# A nanobody interface on a halobacterial output domain

A methionine on one of the target's helices offers a flexible, nonpolar side chain for a binder to cover. The target is a Halobacterial output domain-containing protein from Halobacteria, and the binder is a nanobody (VHH).

Target sequence: MERTVEADKSVSYTLLCTVAEVESCRPTDLPVLQDTLDVDALDAMFASKSDESPRFEGSLTFEYSDSIVSIRSTPSVTISVSS

Starting nanobody: DVQLVESGGGLVQPGGSLRLSCAASESIFRFNMMAWYRQGPGEQRELVAVITRDGTTSYADSVKGRFTISRDNAKNMVYLLMSNLRPEDTAVYYCNRLDPYPWGQGTQVTVSS

Here is the predicted structure of the unmutated complex.
Amino acid sequence: MERTVEADKSVSYTLLCTVAEVESCRPTDLPVLQDTLDVDALDAMFASKSDESPRFEGSLTFEYSDSIVSIRSTPSVTISVSS
Amino acid sequence: DVQLVESGGGLVQPGGSLRLSCAASESIFRFNMMAWYRQGPGEQRELVAVITRDGTTSYADSVKGRFTISRDNAKNMVYLLMSNLRPEDTAVYYCNRLDPYPWGQGTQVTVSS
């Protein structure tokens, strides 16, 4: 499943919703994302370009819950989840 | 106290290689995602490579396949192995955690024929 991060949503929020949908559960049923990685750092890494910093264009792939999560910025941010 | 110390930069010809090192204090390094950034002349500082505390890596598309980030959690060290260097890689390179602490002095990398 692939989902584009909307401008008013964080990467971490979109990630949680997408994983929950793939795993057919509620987001509250998932393991705490902070136990897998630094959520604030993740959101900052893919945040919109600031006045002084261009947005990262690249990808990060990791395991979370029962899924493999891939985040890519080019420059739209997309989240791909597979079980 | 100096919290981040970058080293290993220098002058290299196109196609060359360099290995950068970063010594970080435990408070910056421990439990954090670590990264290398660079800033070219007249440019904004940009994120180049990321390594999670567990060793998962991510690279800017401009350096993927040429640069390798690694970390030594026992020594609080982060490394950047740069291969097949190009003139556009010329920059001051900085390490930091991904939610940046105040920057170190950086280390200059110059790629010139």

Every structure here is predicted, and every verdict on binding is computed from those structures rather than measured. Numbering runs sequentially along each chain.

The methionine, target M45, initially meets binder V50 in CDR2 and L98 in CDR3. From the binder's framework, L47 and A60 lie against target F56, while D61 pairs its backbone with that of target E57 and forms a salt bridge with target R72. Each mutant is made from the current lead, initially the starting nanobody, and replaces it only if predicted to bind better. All changes are in the binder.

## CDR2 and the helix contact of CDR3

The first mutant combines D54Q, at a CDR2 residue that grazes target T36, with L98F, at the leucine resting on target A41 and M45. It is a far poorer predicted binder. No reliable placement on the target emerges, so the contacts cannot show whether the lost charge or the larger ring is responsible.

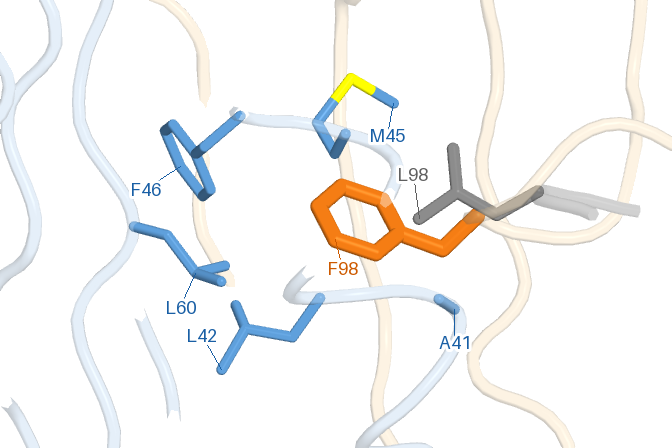
L98F beside target A41, L42 and M45, with the old side chain in gray, the new one in orange and target residues in blue. Dashes in these pictures mark polar contacts in a single prediction; a bond that most other predictions lack is treated as absent in the text.

R53Y and T57N both fall in CDR2, where R53 hydrogen-bonds to the backbone of target D35 and T57 lightly brushes target L60. The pair makes a much poorer predicted binder, with no dependable binding geometry. Losing the arginine's hydrogen bond may contribute, although the two changes are not separated.

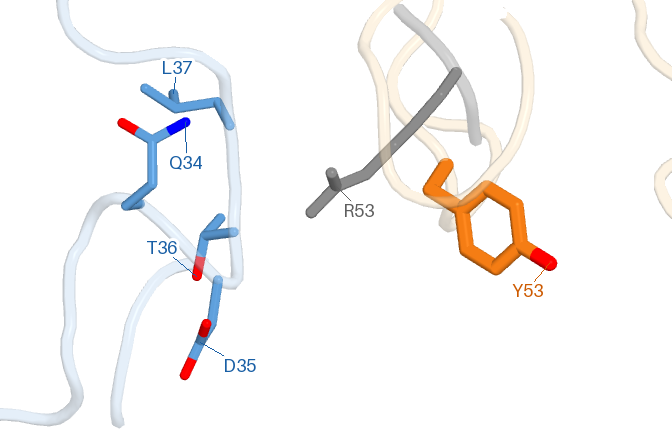
R53Y with target Q34, D35, T36 and L37.

Next come R53V, Y59V and L98F. They replace the arginine bonded to target D35, a CDR2 tyrosine that skims target F56 through S59, and the leucine on the helix. This mutant is also a far poorer predicted binder, and its orientation is uncertain. It shortens two CDR2 side chains while enlarging one in CDR3, and any of these could be costly.

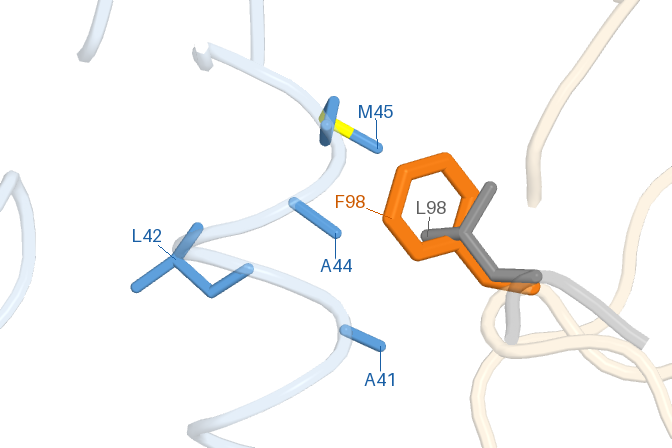
L98F and the target helix residues A41, L42, A44 and M45.

## CDR1 and neighboring contacts

F29S, N32Y and M33F alter CDR1. F29 has no persistent partner on the target, N32 only just reaches target D38, and M33 lies against that same aspartate. The result is a better predicted binder, and all three changes pass into the current lead.

Binder Y32 now rests on target T36 and F62 and hydrogen-bonds to the backbone of target E63, while binder F33 nestles among target L37, L60 and F62. Binder V50 moves from target M45 to L60, and binder L47 takes up the methionine. The gain comes even though binder S58 loses its bond to the target S59 backbone and binder D54 approaches the like-charged target E63. The two rings probably help by covering a nonpolar patch, but this mutant cannot assign credit to any one change.

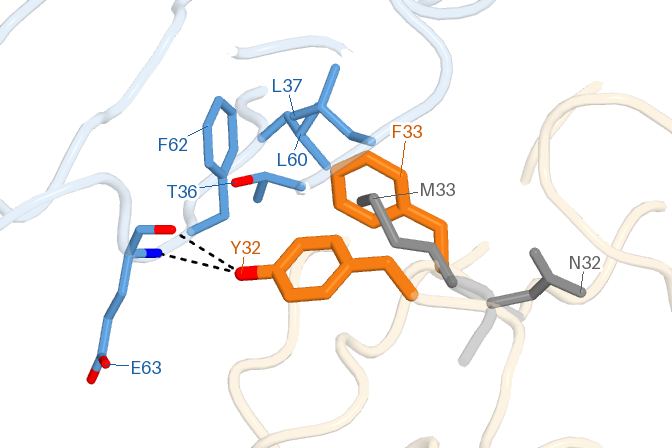
M33F and N32Y with target T36, L37, L60, F62 and E63, the old binder laid onto the new pose.

Y32F and F33Y exchange those rings. Y32 holds target T36, F62 and the E63 backbone, and F33 contacts target L37, L60 and F62. The swap yields a far poorer predicted binder that has no well-defined position on the target. Aromatic character alone therefore seems insufficient: position 32 may need its hydroxyl, the nonpolar surroundings of position 33 may reject one, or both.

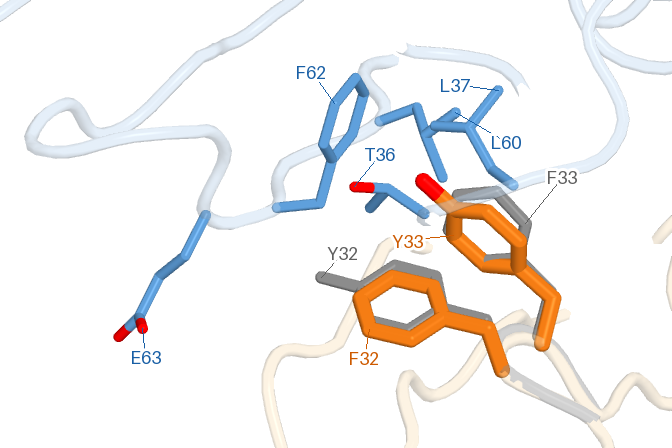
F33Y and Y32F, laid onto the earlier pose, near target T36, L37, L60, F62 and E63.

Another mutant carries T52D, S58D and L98H. In the current lead, T52 leans on target F62, S58 touches target L60 and bonds to the T61 backbone, and L98 covers target M45. This is a much poorer predicted binder, and no trustworthy complex is obtained. A plausible cause is the placement of charged or polar groups against nonpolar side chains, where they would shed water with little compensation.

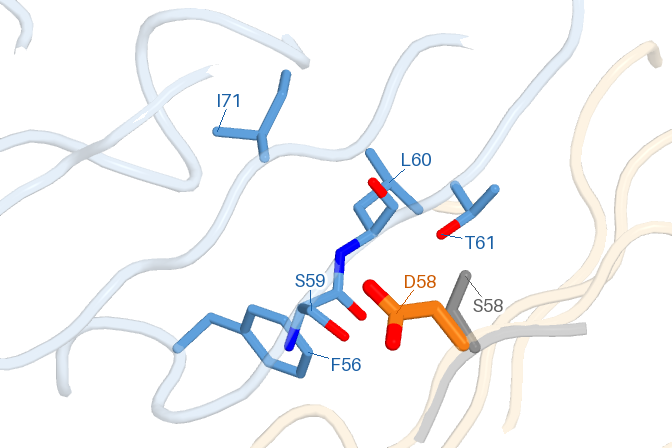
S58D, laid onto the earlier pose, with target F56, S59, L60 and T61.

F33L, T56V and L98Q span all three CDRs. F33 sits among target L37, L60 and F62, T56 meets target T61, and L98 meets target M45. Together they give a poorer predicted binder.

The nanobody now docks differently. L33 contacts target L16, P27 and T28, and binder V56 has no stable partner. Q98 lies on target T28 and P31, with hydrogen bonds to the P31 backbone and to target Y64. The relocation suggests that the altered side chains no longer suit the original site.

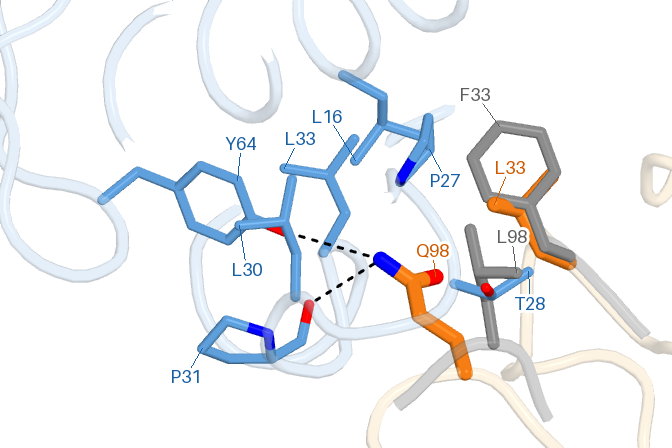
L98Q and F33L with target L16, P27, T28, P31 and Y64, the old binder laid onto the new pose.

## CDR3 and the margins of the interface

L98P alone replaces the CDR3 leucine that touches target M45. The mutant is about as good a predicted binder as the current lead, which keeps its leucine. P98 reaches target A41 and M45 in a shifted pose. Binder F33 trades target L37 and F62 for A41, L42 and M45, and binder Y32 also leaves F62. The new helix contacts may roughly offset those given up.

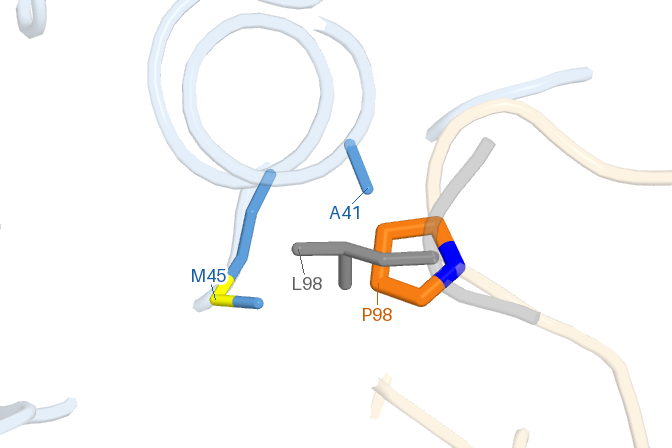
L98P beside target A41 and M45, the old binder laid onto the new pose.

F31Y in CDR1 and P100G in CDR3 change two residues that make no lasting contact with the target. This mutant is a better predicted binder and becomes the current lead, with both changes retained. Neither new residue engages the target, but binder D99 now rests on target A41 and no longer sits near the negative charge of target D38. Replacing rigid proline with flexible glycine may let CDR3 settle differently, though an effect of F31Y cannot be excluded.

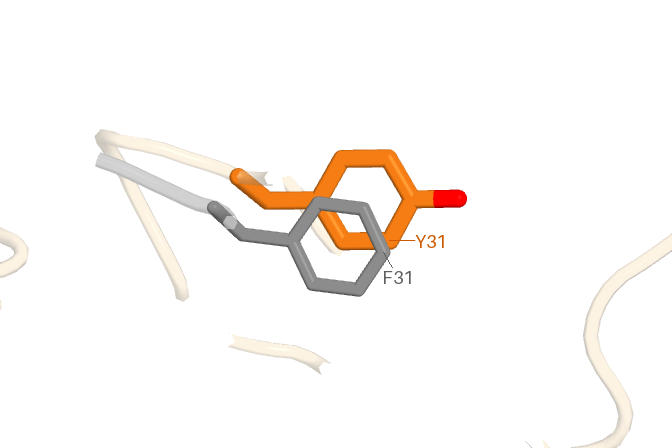
F31Y, with no target residue close enough to be drawn.

Y32D and L98R introduce opposite charges. Y32 currently contacts target T36, L37 and F62 and bonds to the E63 backbone, while L98 spans target A41 and M45. A far poorer predicted binder results, with no clear docking arrangement. Aspartate probably cannot replace the broad surface of the ring, and arginine may be ill suited to the nonpolar face of the helix.

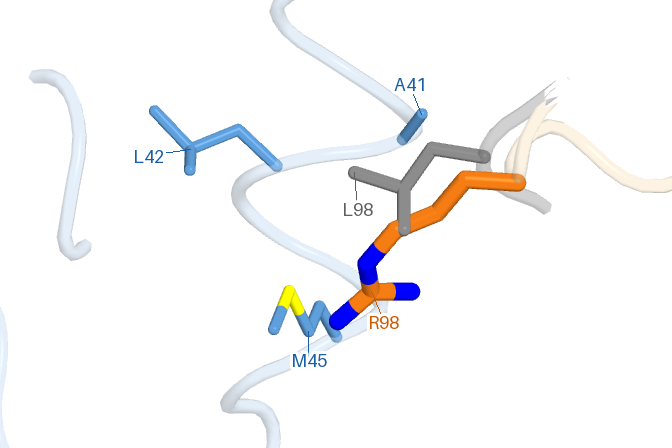
L98R, laid onto the earlier pose, near target A41, L42 and M45.

S58T and L98I each introduce a branch next to the backbone. S58 lies against target L60 and bonds to the T61 backbone, and L98 sits on target A41 and M45. The mutant proves a much poorer predicted binder.

I98 keeps both helix partners, whereas T58 touches target F56, S59 and L60 and bonds to the S59 backbone instead. The pose shifts: binder F33 moves toward the helix, both Y32 and F33 lose target F62, and binder V50 loses target L60. The threonine may disturb the alignment along the target strand, but it is not tested alone.

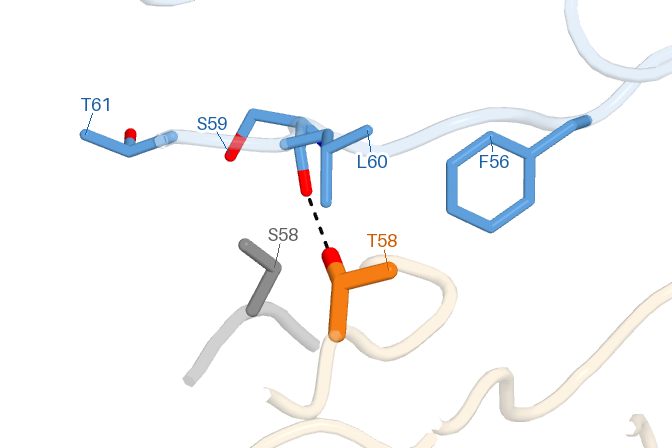
S58T with target F56, S59, L60 and T61.

T57A trims a CDR2 threonine that has no consistent target contact in the current lead. The change produces a better predicted binder and is carried forward. A57 makes no steady contact either, so the contacts do not explain the gain.

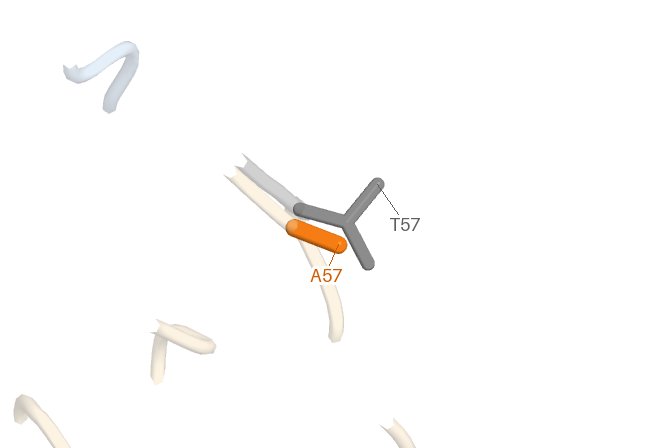
T57A, with no target residue near enough to appear.

## The nonpolar surface of helix and strand

L98F now appears by itself, replacing the leucine on target A41 and M45. It makes a poorer predicted binder. The ring keeps both partners and adds target L42, yet binder D99 loses target A41 and binder Q44 no longer lies against target S53. The bulkier residue may push other parts of the interface out of place, so that an added local contact comes at a net cost.

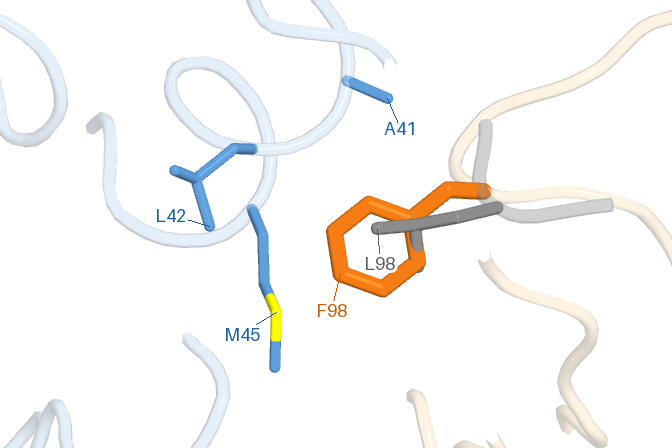
L98F against target A41, L42 and M45.

F33I replaces the CDR1 ring seated among target L37, L60 and F62. This single change gives a far poorer predicted binder. I33 reaches only L60, and the losses spread: binder V50 parts from target L60, A60 from target F56, and Q44 no longer presses on target S53. Isoleucine is nonpolar too, so the reach and flat shape of phenylalanine probably matter for seating the whole nanobody.

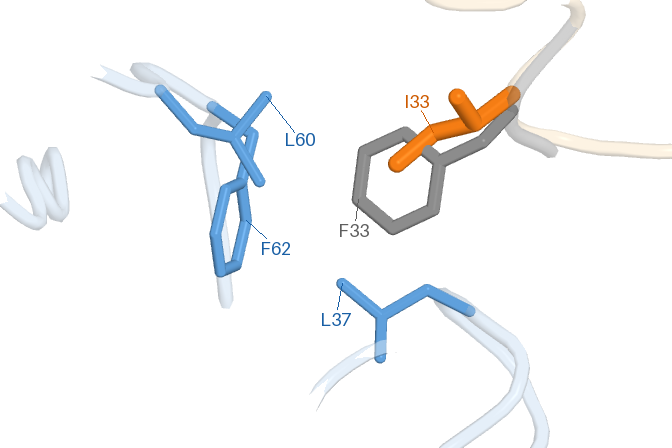
F33I with target L37, L60 and F62.

## CDR2 along the strand, and the flanking loops

T52R, D54E and Y59S all lie in CDR2. T52 makes glancing contact with target T61 and F62, D54 is close to the like-charged target E63, and Y59 brushes target F56, G58 and S59. The combination is a much poorer predicted binder whose placement is unresolved. Arginine could in principle pair with target E63, but its bulk or the loss of the tyrosine ring may outweigh any such benefit.

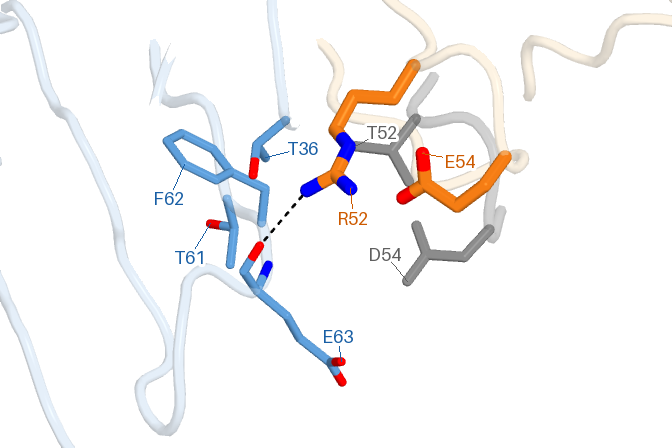
T52R and D54E near target T36, T61, F62 and E63.

D54E returns with D99V, changing the aspartate near target E63 and the CDR3 aspartate resting on target A41. The mutant is a poorer predicted binder than the current lead. E54 finds no lasting partner, V99 touches target A41 and A44, and binder A60 loses target F56. Since the local effects look favorable, the lost framework contact is a possible cause, but the contacts do not settle the matter.

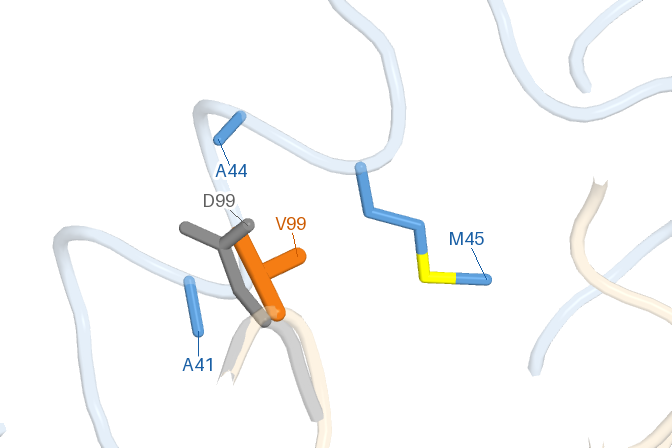
D99V beside target A41, A44 and M45.

V50Y and S58G change CDR2 residues that both lie on target L60, with S58 also bonded to the target T61 backbone. Together they make a far poorer predicted binder, for which no convincing pose appears. The tyrosine may be too large for the space over L60, and glycine gives up the serine's hydroxyl while loosening the backbone.

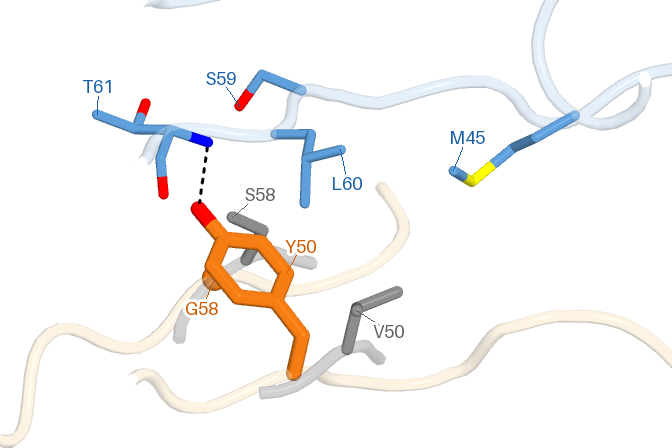
V50Y and S58G with target M45, S59, L60 and T61.

V50I enlarges the CDR2 residue on target L60, while L98V shortens the one on target A41 and M45. As a predicted binder, this mutant is essentially level with the current lead, and neither change is kept. I50 contacts target F56 as well as L60, V98 retains both helix partners, and binder A60 again loses F56. The isoleucine may make up for that loss by covering F56 itself.

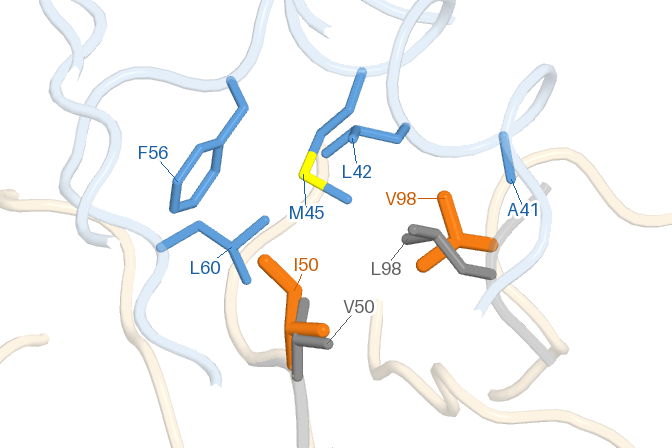
L98V and V50I with target A41, L42, M45, F56 and L60.

Y32K, F33L and Y59L each replace an aromatic ring. Y32 covers target T36, L37 and F62, F33 sits among target L37, L60 and F62, and Y59 grazes target F56, G58 and S59. The outcome is a much poorer predicted binder that cannot be placed reliably. Loss of the CDR1 rings is a likely cause, though Y59L may share in it.

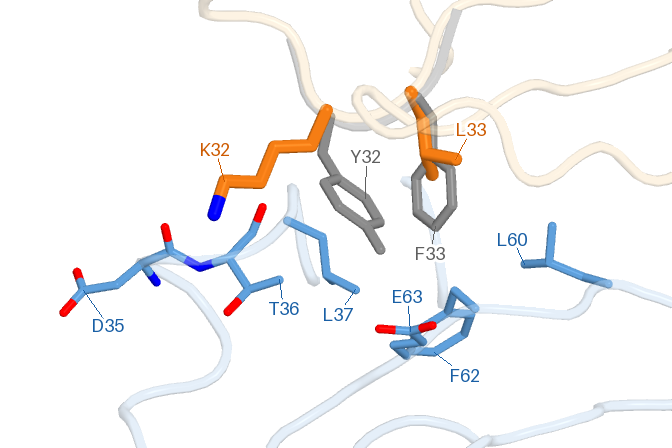
Y32K and F33L, laid onto the earlier pose, near target T36, L37, L60, F62 and E63.

## What the target wants

The best design overall carries F29S, F31Y, N32Y, M33F, T57A and P100G. It is a far better predicted binder than the starting nanobody, and its interface is modelled with confidence.

Final nanobody: DVQLVESGGGLVQPGGSLRLSCAASESISRYYFMAWYRQGPGEQRELVAVITRDGTASYADSVKGRFTISRDNAKNMVYLLMSNLRPEDTAVYYCNRLDGYPWGQGTQVTVSS

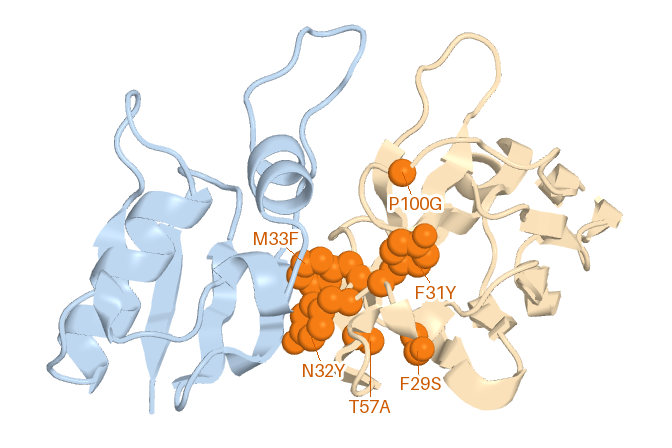
The whole final complex, with the target in pale blue, the binder in pale orange and the side chains that differ from the start as orange spheres.

The predictions favor a binder that covers target L37, L60 and F62 with tyrosine at position 32 and phenylalanine at 33. They also favor compact aliphatic side chains at binder position 50, over target L60, and at 98, over target A41 and M45. Serine at binder position 58 suits the target strand, where it bonds to the T61 backbone. The unchanged framework completes the interface: binder Q44 meets target E52 and S53, L47 and A60 cover target F56, and D61 pairs with target E57 and R72. Positions without direct contacts can matter too, as T57A shows.

The predictions disfavor replacing the ring at binder position 33 or adding one at 98. On the less direct evidence of combined changes, they also argue against a bulky residue at 50 and against charges at 32, 52, 58 and 98, all of which face largely nonpolar parts of the target.